# Fitting an antibody to a streptococcal TetR regulator

Let's begin with an aspartate. It sits in a short loop between two helices, with a histidine beside it and another close by, in our target, a TetR family transcriptional regulator from Streptococcus.

Here is the target: MSYFEERFQQIYEKFLFSLKIYSYDSSRREACYQDCLGEMDSLFLRHDTHDLFAKKLLDCKNAFQRKVKKAYLGI

And here is our starting antibody Fv: VH: EVQLQQSGAELVRPGASVKLSCKASGYTFTDSYMHWVKQTPVHGLEWIGAINPSRGTTVYNQKFKGKATLTADISSTTAYMELRSLTSEDSAVYFCISYNLESARNYWGQGTTLTVSS VL: DIVMTQSPSSLAVSAGEKVTLSCKSSQSFLESGGIGISVAWYQQKPGLSPTLLIYWNSNRASGVPDRFTGSGSGTDFTLTITSVQAEDLAVYYCKQAESPRTFGGGTKLEIK

Structure prediction before any mutation:
Amino acid sequence: MSYFEERFQQIYEKFLFSLKIYSYDSSRREACYQDCLGEMDSLFLRHDTHDLFAKKLLDCKNAFQRKVKKAYLGI
Amino acid sequence: EVQLQQSGAELVRPGASVKLSCKASGYTFTDSYMHWVKQTPVHGLEWIGAINPSRGTTVYNQKFKGKATLTADISSTTAYMELRSLTSEDSAVYFCISYNLESARNYWGQGTTLTVSS
Amino acid sequence: DIVMTQSPSSLAVSAGEKVTLSCKSSQSFLESGGIGISVAWYQQKPGLSPTLLIYWNSNRASGVPDRFTGSGSGTDFTLTITSVQAEDLAVYYCKQAESPRTFGGGTKLEIK
């Protein structure tokens, strides 16, 4: 679990930095958002998720997606 | 119960394309990733790539880029793999695999045999 | 790509015997945050799809008998079957889950 949490934080920080750079460009902001979600997908695609942690991983994924969406929308 | 029902055996000629299907049931299709694997006697199991059905995001083994195209249809809960420019090297059994976080299991389809005959 | 090399390619044993199947990787795997090593073992019985036996090196999948044990570290991984039974007739594959995922060539186990 701490591995996924650390990786999510790294992905999120990169995403926030990119949002600052492209604040006036809605097309590039959308690309940053999709890249962030793509990096999340890639993290999950690299690991077999069959174990007792599957619900924790799903909850962590959902919380991360909500956090990213809030930052993207400015709320 | 989770089930992955794959399309039936295919016999095709070299140079053609084929689109294999994998119908999923028994779980939330958009909460899992769908993977595809090729099996031959010579090379064993080879991972082709994966798709996130909810976003359509794909990741491919570099060996299969340009050969395989993965898509998904959420409304029919069906994943597809198109193989193009077929050669005898593409003759194999192809499996779809669901890595389902909600059920904490991975599930394999029954396999589709593709024969490319010149 | 990380190459997974399995040995032996095949073997035949009597029921009740202990067997150890080897899988060697071309690169070391790191343990990560208590998740474990991203190595898995699959069983494919004749005419059937593969099924998961062991995930993250040493964890048995649900419903897998405790006679199946995964272990290893670095580049050397093993699947041990402590009392082989007739229904264990299968090909056994190891897999690593780094990008891209790669499988070993398989070990065919026959029961005399």

Numbering is sequential along each chain, which makes that aspartate D48. Antibody residues are labelled heavy or light, and unlabelled residues are the target's. Structures and outcomes are computed, not measured: each change in binding reflects how a structure prediction model scores that variant's interface. Every step is built on, and compared with, the best design so far, which we call the template.

## Around the antibody's loops

Step 1 is heavy R55K + heavy T57R + light G33F. The starting design has no reliable placement on the target, so we cannot say what the old residues touch. The variant is inferior by the score, and its placement is also uncertain.

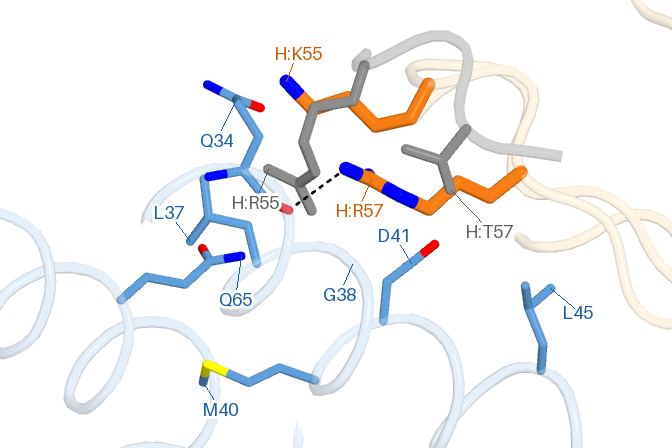
Heavy T57R + heavy R55K near Q34, L37 and D41, with old side chains gray, new ones orange and target residues blue. Each close-up shows one of several predicted models, with close polar atoms joined by dashes; a bond that most other predictions lack is treated as absent in the text.

Step 2 makes heavy L101I + light R101F, one in each CDR3. The pair is predicted to be harmful, with no trustworthy contacts to tell us why.

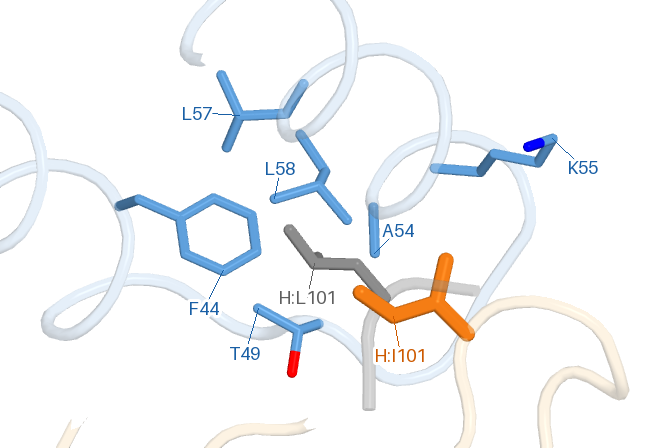
Heavy L101I with F44 and L58.

Step 3, heavy Y33L + heavy R105F, makes two positions more hydrophobic. We get a poorer predicted binder, still without a settled position.

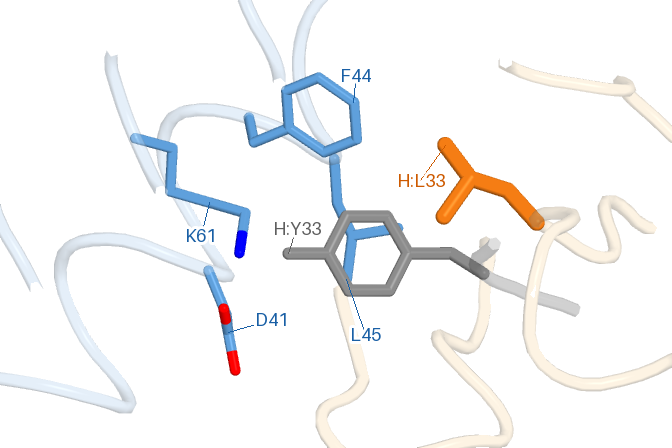
Heavy Y33L with F44 and L45.

Step 4 replaces two serines through light S62N + light S99G. This is predicted to be harmless, but the docking remains unresolved and we keep the starting design.

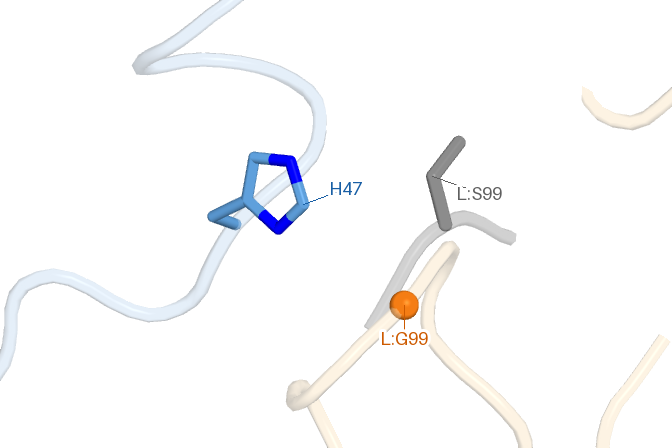
Light S99G near H47, with the old binder laid onto the new pose.

## The heavy chain opposite D41 to H50

Step 5 is heavy Y33R alone, replacing a CDR-H1 tyrosine whose contacts are unknown. It is a far better predicted binder and becomes the template. We now have a credible complex, in which the arginine lies against F44 and L45 and forms a salt bridge with D48. Its hydrocarbon stem and charged tip probably suit a greasy patch bordered by an acid.

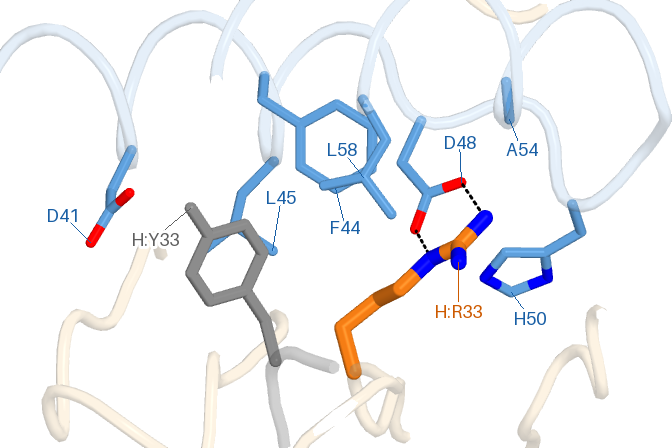
Heavy Y33R with F44, L45 and D48.

Step 6, heavy N106R, replaces a CDR-H3 asparagine that hydrogen-bonds to H50. The result is inferior by the score. The arginine touches H50 and bonds to the T49 backbone, but heavy H35 loses its hydrogen bonds to D48 and H50, which may outweigh the gain.

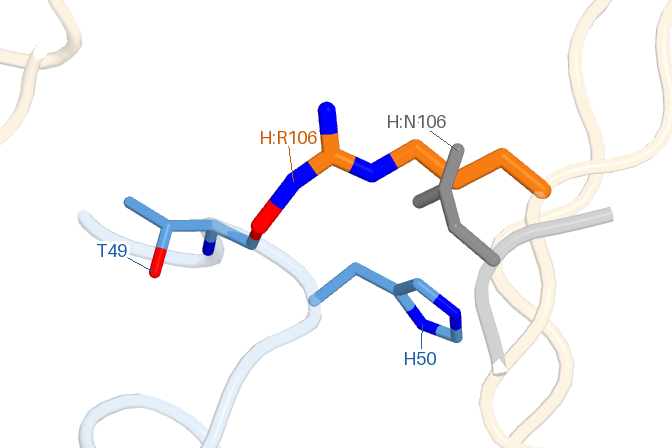
Heavy N106R with T49 and H50.

In step 7, heavy N52M replaces a CDR-H2 asparagine hydrogen-bonded to D41. The substitution is predicted to be harmful. Methionine rests against D41 and L45, the antibody shifts, and heavy H35 again lets go of D48 and H50. Covering a carboxylate without offering it a hydrogen bond is probably costly.

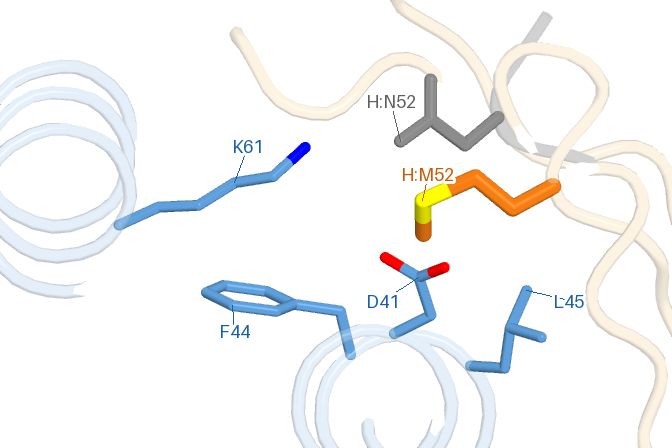
Heavy N52M with D41 and L45.

## The light loops and their heavy-chain partner

Step 8 is light G34N, at a CDR-L1 glycine that only grazes Y3. The score is about level, so the template stays. Asparagine likewise just brushes Y3, while light S99 loses its hydrogen bond to R46.

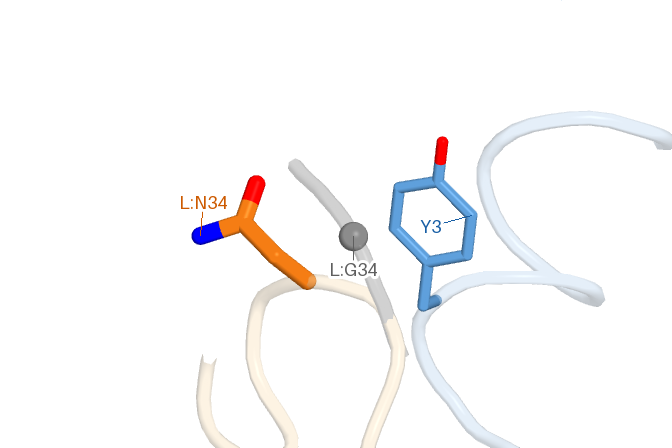
Light G34N near Y3, with the old binder superimposed on the new pose.

Step 9 combines heavy R33Y + light E31Y + light G33D. The arginine holds F44, L45 and D48, the glutamate has no steady partner, and the glycine skims Y3. This is a far poorer predicted binder. In a shifted complex, heavy Y33 keeps F44 and L45 and bonds to K61, while light Y31 meets Y3 and light D33 meets S2. Losing the D48 salt bridge may matter, but we cannot separate the substitutions.

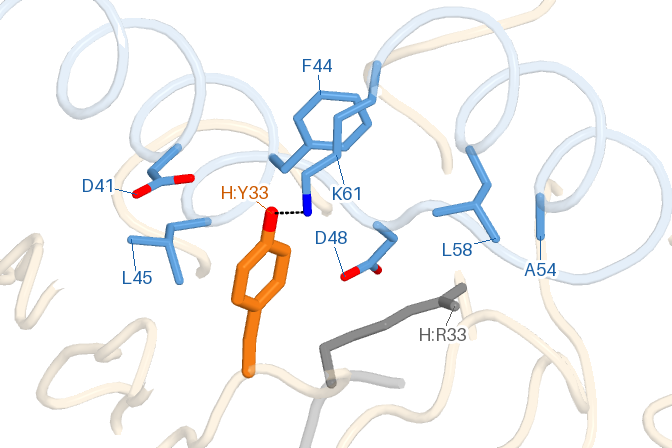
Heavy R33Y with F44, L45, D48 and K61.

Step 10 is light G33D + light G34N + light S99D. Both glycines lie at the edge of Y3, and the serine hydrogen-bonds to R46. The combination is superior by the score, and all three enter the template. Light D33 bonds to the backbone of M1, S2 and Y3, light D99 makes a salt bridge with R46, and light N34 finds no lasting contact. The aspartates plausibly supply the gain, though neither is tested alone.

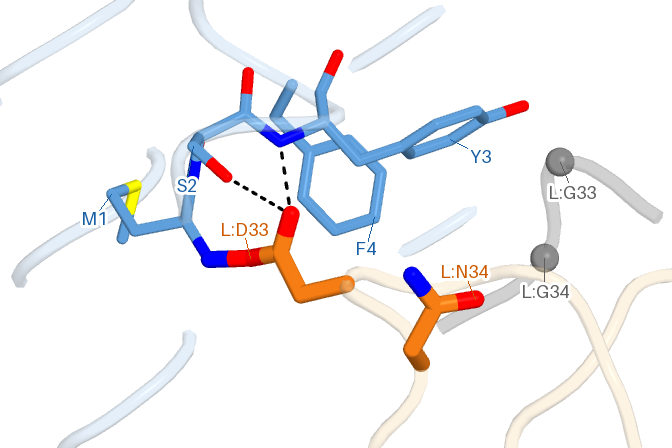
Light G33D + light G34N near M1, S2 and Y3, with the old binder overlaid on the new pose.

Step 11, light P100L, changes a CDR-L3 proline with no consistent target contact. It is predicted to be very harmful. The antibody can no longer be placed reliably. Perhaps proline's rigid ring shapes the loop for its neighbours.

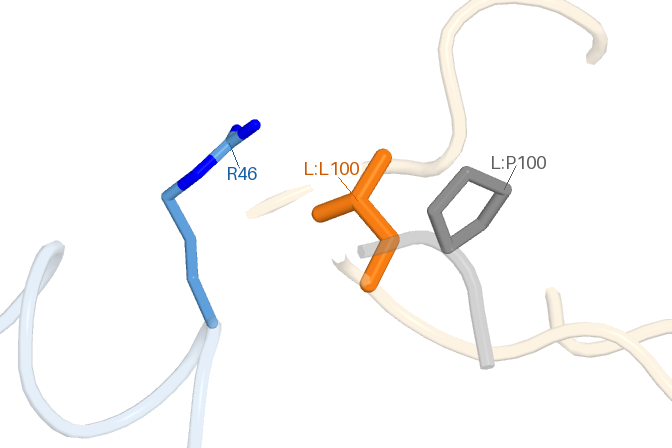
Light P100L with R46.

## CDR-H3 and the D48 loop

Step 12 pairs heavy A104L + heavy N106R. The alanine touches L52, while the asparagine lies against H50 and bonds to its backbone. We get a better predicted binder, and both are carried forward. Leucine contacts D51, and arginine forms a salt bridge with D48 and hydrogen bonds to H50 and the T49 backbone. Heavy R33 gives up D48 and F44 and now sits near the like-charged K61.

Remember that heavy N106R alone is inferior on an earlier template. The leucine, or the intervening light-chain substitutions, may help it reach D48 here.

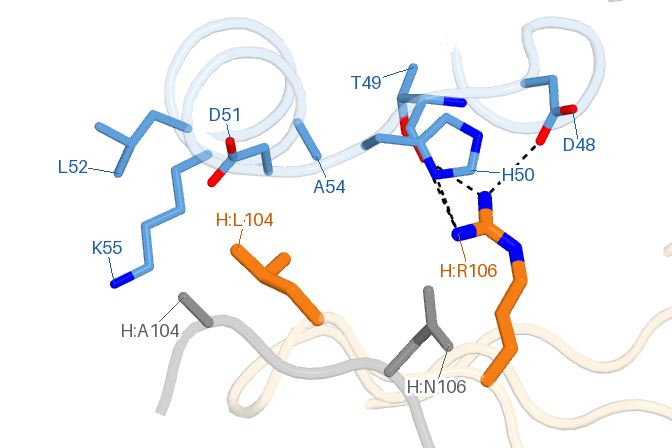
Heavy A104L + heavy N106R with D48, T49, H50 and D51.

## The helix from D41 to R46

Step 13 is heavy R33Y + light E98Y + light P100L. The arginine touches L45, and neither light residue has a regular partner. The variant is far inferior by the score. Heavy Y33 covers F44 and L45, light Y98 grazes H47, and light L100 meets R46. Meanwhile R46 loses its packing with light D99 and its bond to the heavy Y60 backbone, a possible part of the cost.

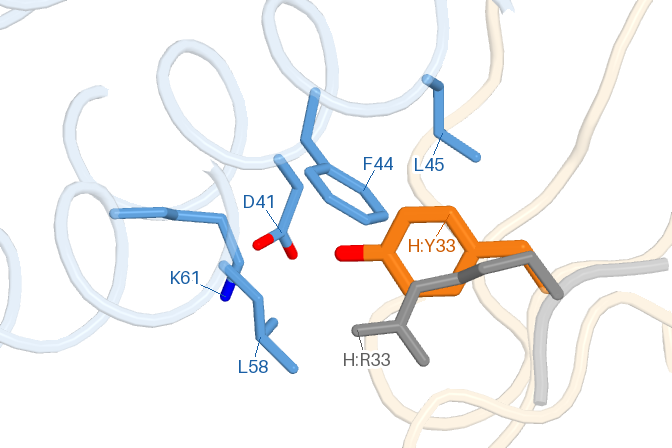
Heavy R33Y with F44, L45 and K61.

Step 14 tries heavy N52M on this template, where the asparagine still bonds to D41. It gives a poorer predicted binder. Methionine again lies on D41 and L45, and heavy R55 loses its hydrogen bond to Q34. Extra packing seems a poor exchange for these polar contacts.

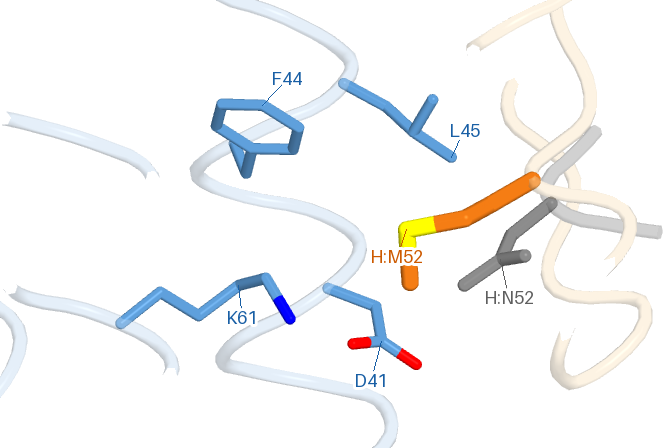
Heavy N52M with D41, F44 and L45.

Step 15 joins heavy N52M + light P100L, replacing that D41 partner and the noncontacting proline. Together they are predicted to be very harmful. Methionine touches D41 and L45, and leucine touches R46. Heavy R33 regains its D48 salt bridge, apparently too little to compensate.

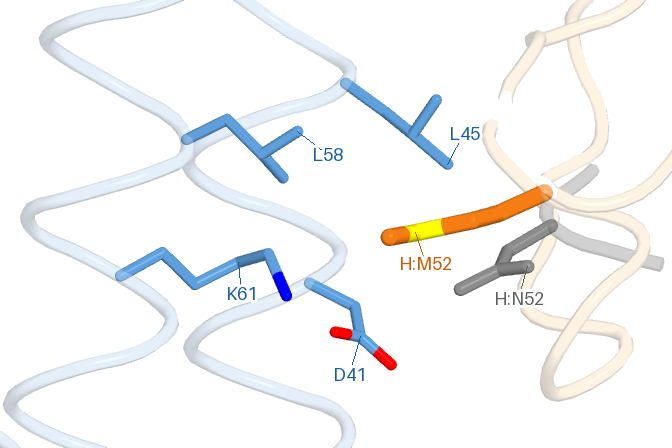
Heavy N52M with D41, L45 and K61.

Step 16 isolates light P100L, where the proline still has no steady hold on the target. This is far inferior by the score. Leucine lies against R46 and their backbones hydrogen-bond, while its neighbours gain contacts with H47 and D48. However, heavy T57, heavy Y60 and heavy Y99 lose contacts with G38, R46 and T49 respectively. The altered light loop may gain its grip at the heavy chain's expense.

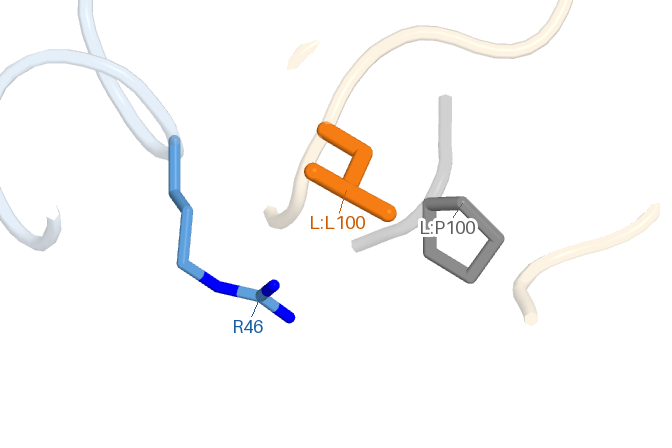
Light P100L beside R46.

Step 17 makes heavy R33Y + heavy N52M, at residues touching L45 and D41 respectively. The result is a far poorer predicted binder. Tyrosine covers F44 and L45, and methionine meets D41 without the hydrogen bond. Heavy R55 also loses Q34, so several penalties may be adding up.

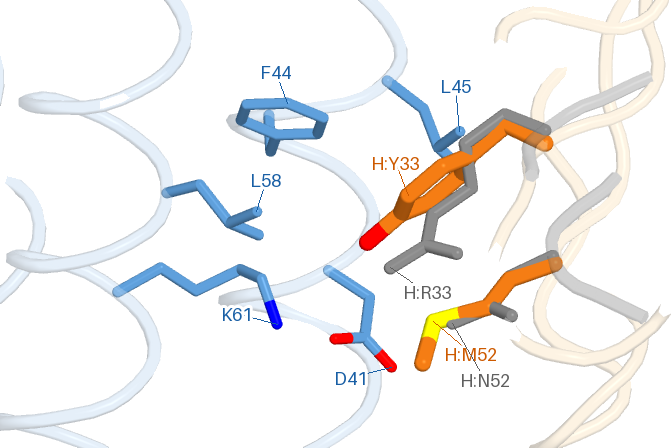
Heavy R33Y + heavy N52M with D41, F44 and L45.

Step 18 takes heavy R33Y alone, removing the arginine that lies on L45 near K61. It is predicted to be harmful. Tyrosine adds F44 and removes the like-charge pairing, yet heavy R55 loses Q34 and heavy T57 loses L45. This template's heavy R33 has no D48 salt bridge to lose, so its direct contacts do not explain the preference.

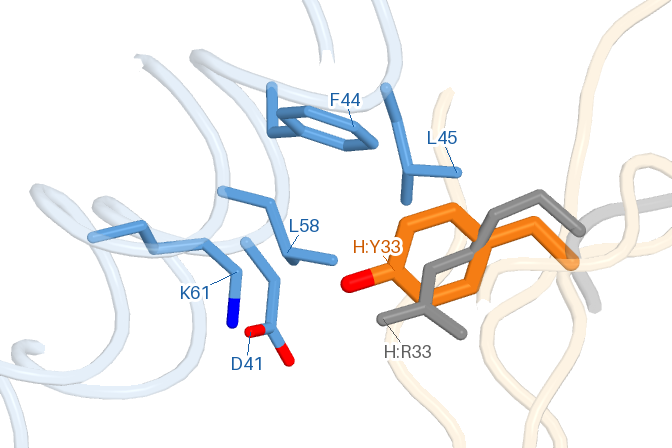
Heavy R33Y with F44, L45, L58 and K61.

## What this target wants

The best design is the template from step 12, with heavy Y33R + heavy A104L + heavy N106R + light G33D + light G34N + light S99D. It is a far better predicted binder than the start, with a confidently modelled interface.

Here is its sequence: VH: EVQLQQSGAELVRPGASVKLSCKASGYTFTDSRMHWVKQTPVHGLEWIGAINPSRGTTVYNQKFKGKATLTADISSTTAYMELRSLTSEDSAVYFCISYNLESLRRYWGQGTTLTVSS VL: DIVMTQSPSSLAVSAGEKVTLSCKSSQSFLESDNIGISVAWYQQKPGLSPTLLIYWNSNRASGVPDRFTGSGSGTDFTLTITSVQAEDLAVYYCKQAEDPRTFGGGTKLEIK

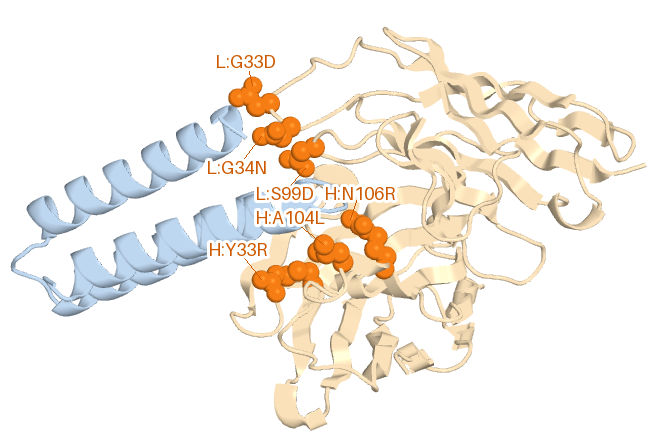
The whole final complex, with the target pale blue, the binder pale orange and side chains that differ from the start as orange spheres.

So we return to D48. The predictions favor a design that surrounds it with positive side chains: heavy R106, light K95 and light R101. Along the helix, they favor polar partners for D41 at heavy N52, heavy R55 and heavy T57, an acid at light D99 facing R46, and arginine at heavy position 33 against L45. Light D33 adds a backbone bond to M1.

Larger hydrophobic side chains complete the modelled interface, with heavy L101 on F44 and L58, heavy L104 on D51, light I35 on F4 and F53, and light W56 on H50 and F53, although none is tested alone.

The predictions argue against tyrosine at heavy position 33, methionine at heavy position 52, and especially leucine at light position 100. Each can add packing while lowering predicted binding. They favor keeping the hydrogen bond to D41, and keeping light P100 even though it makes no steady contact itself.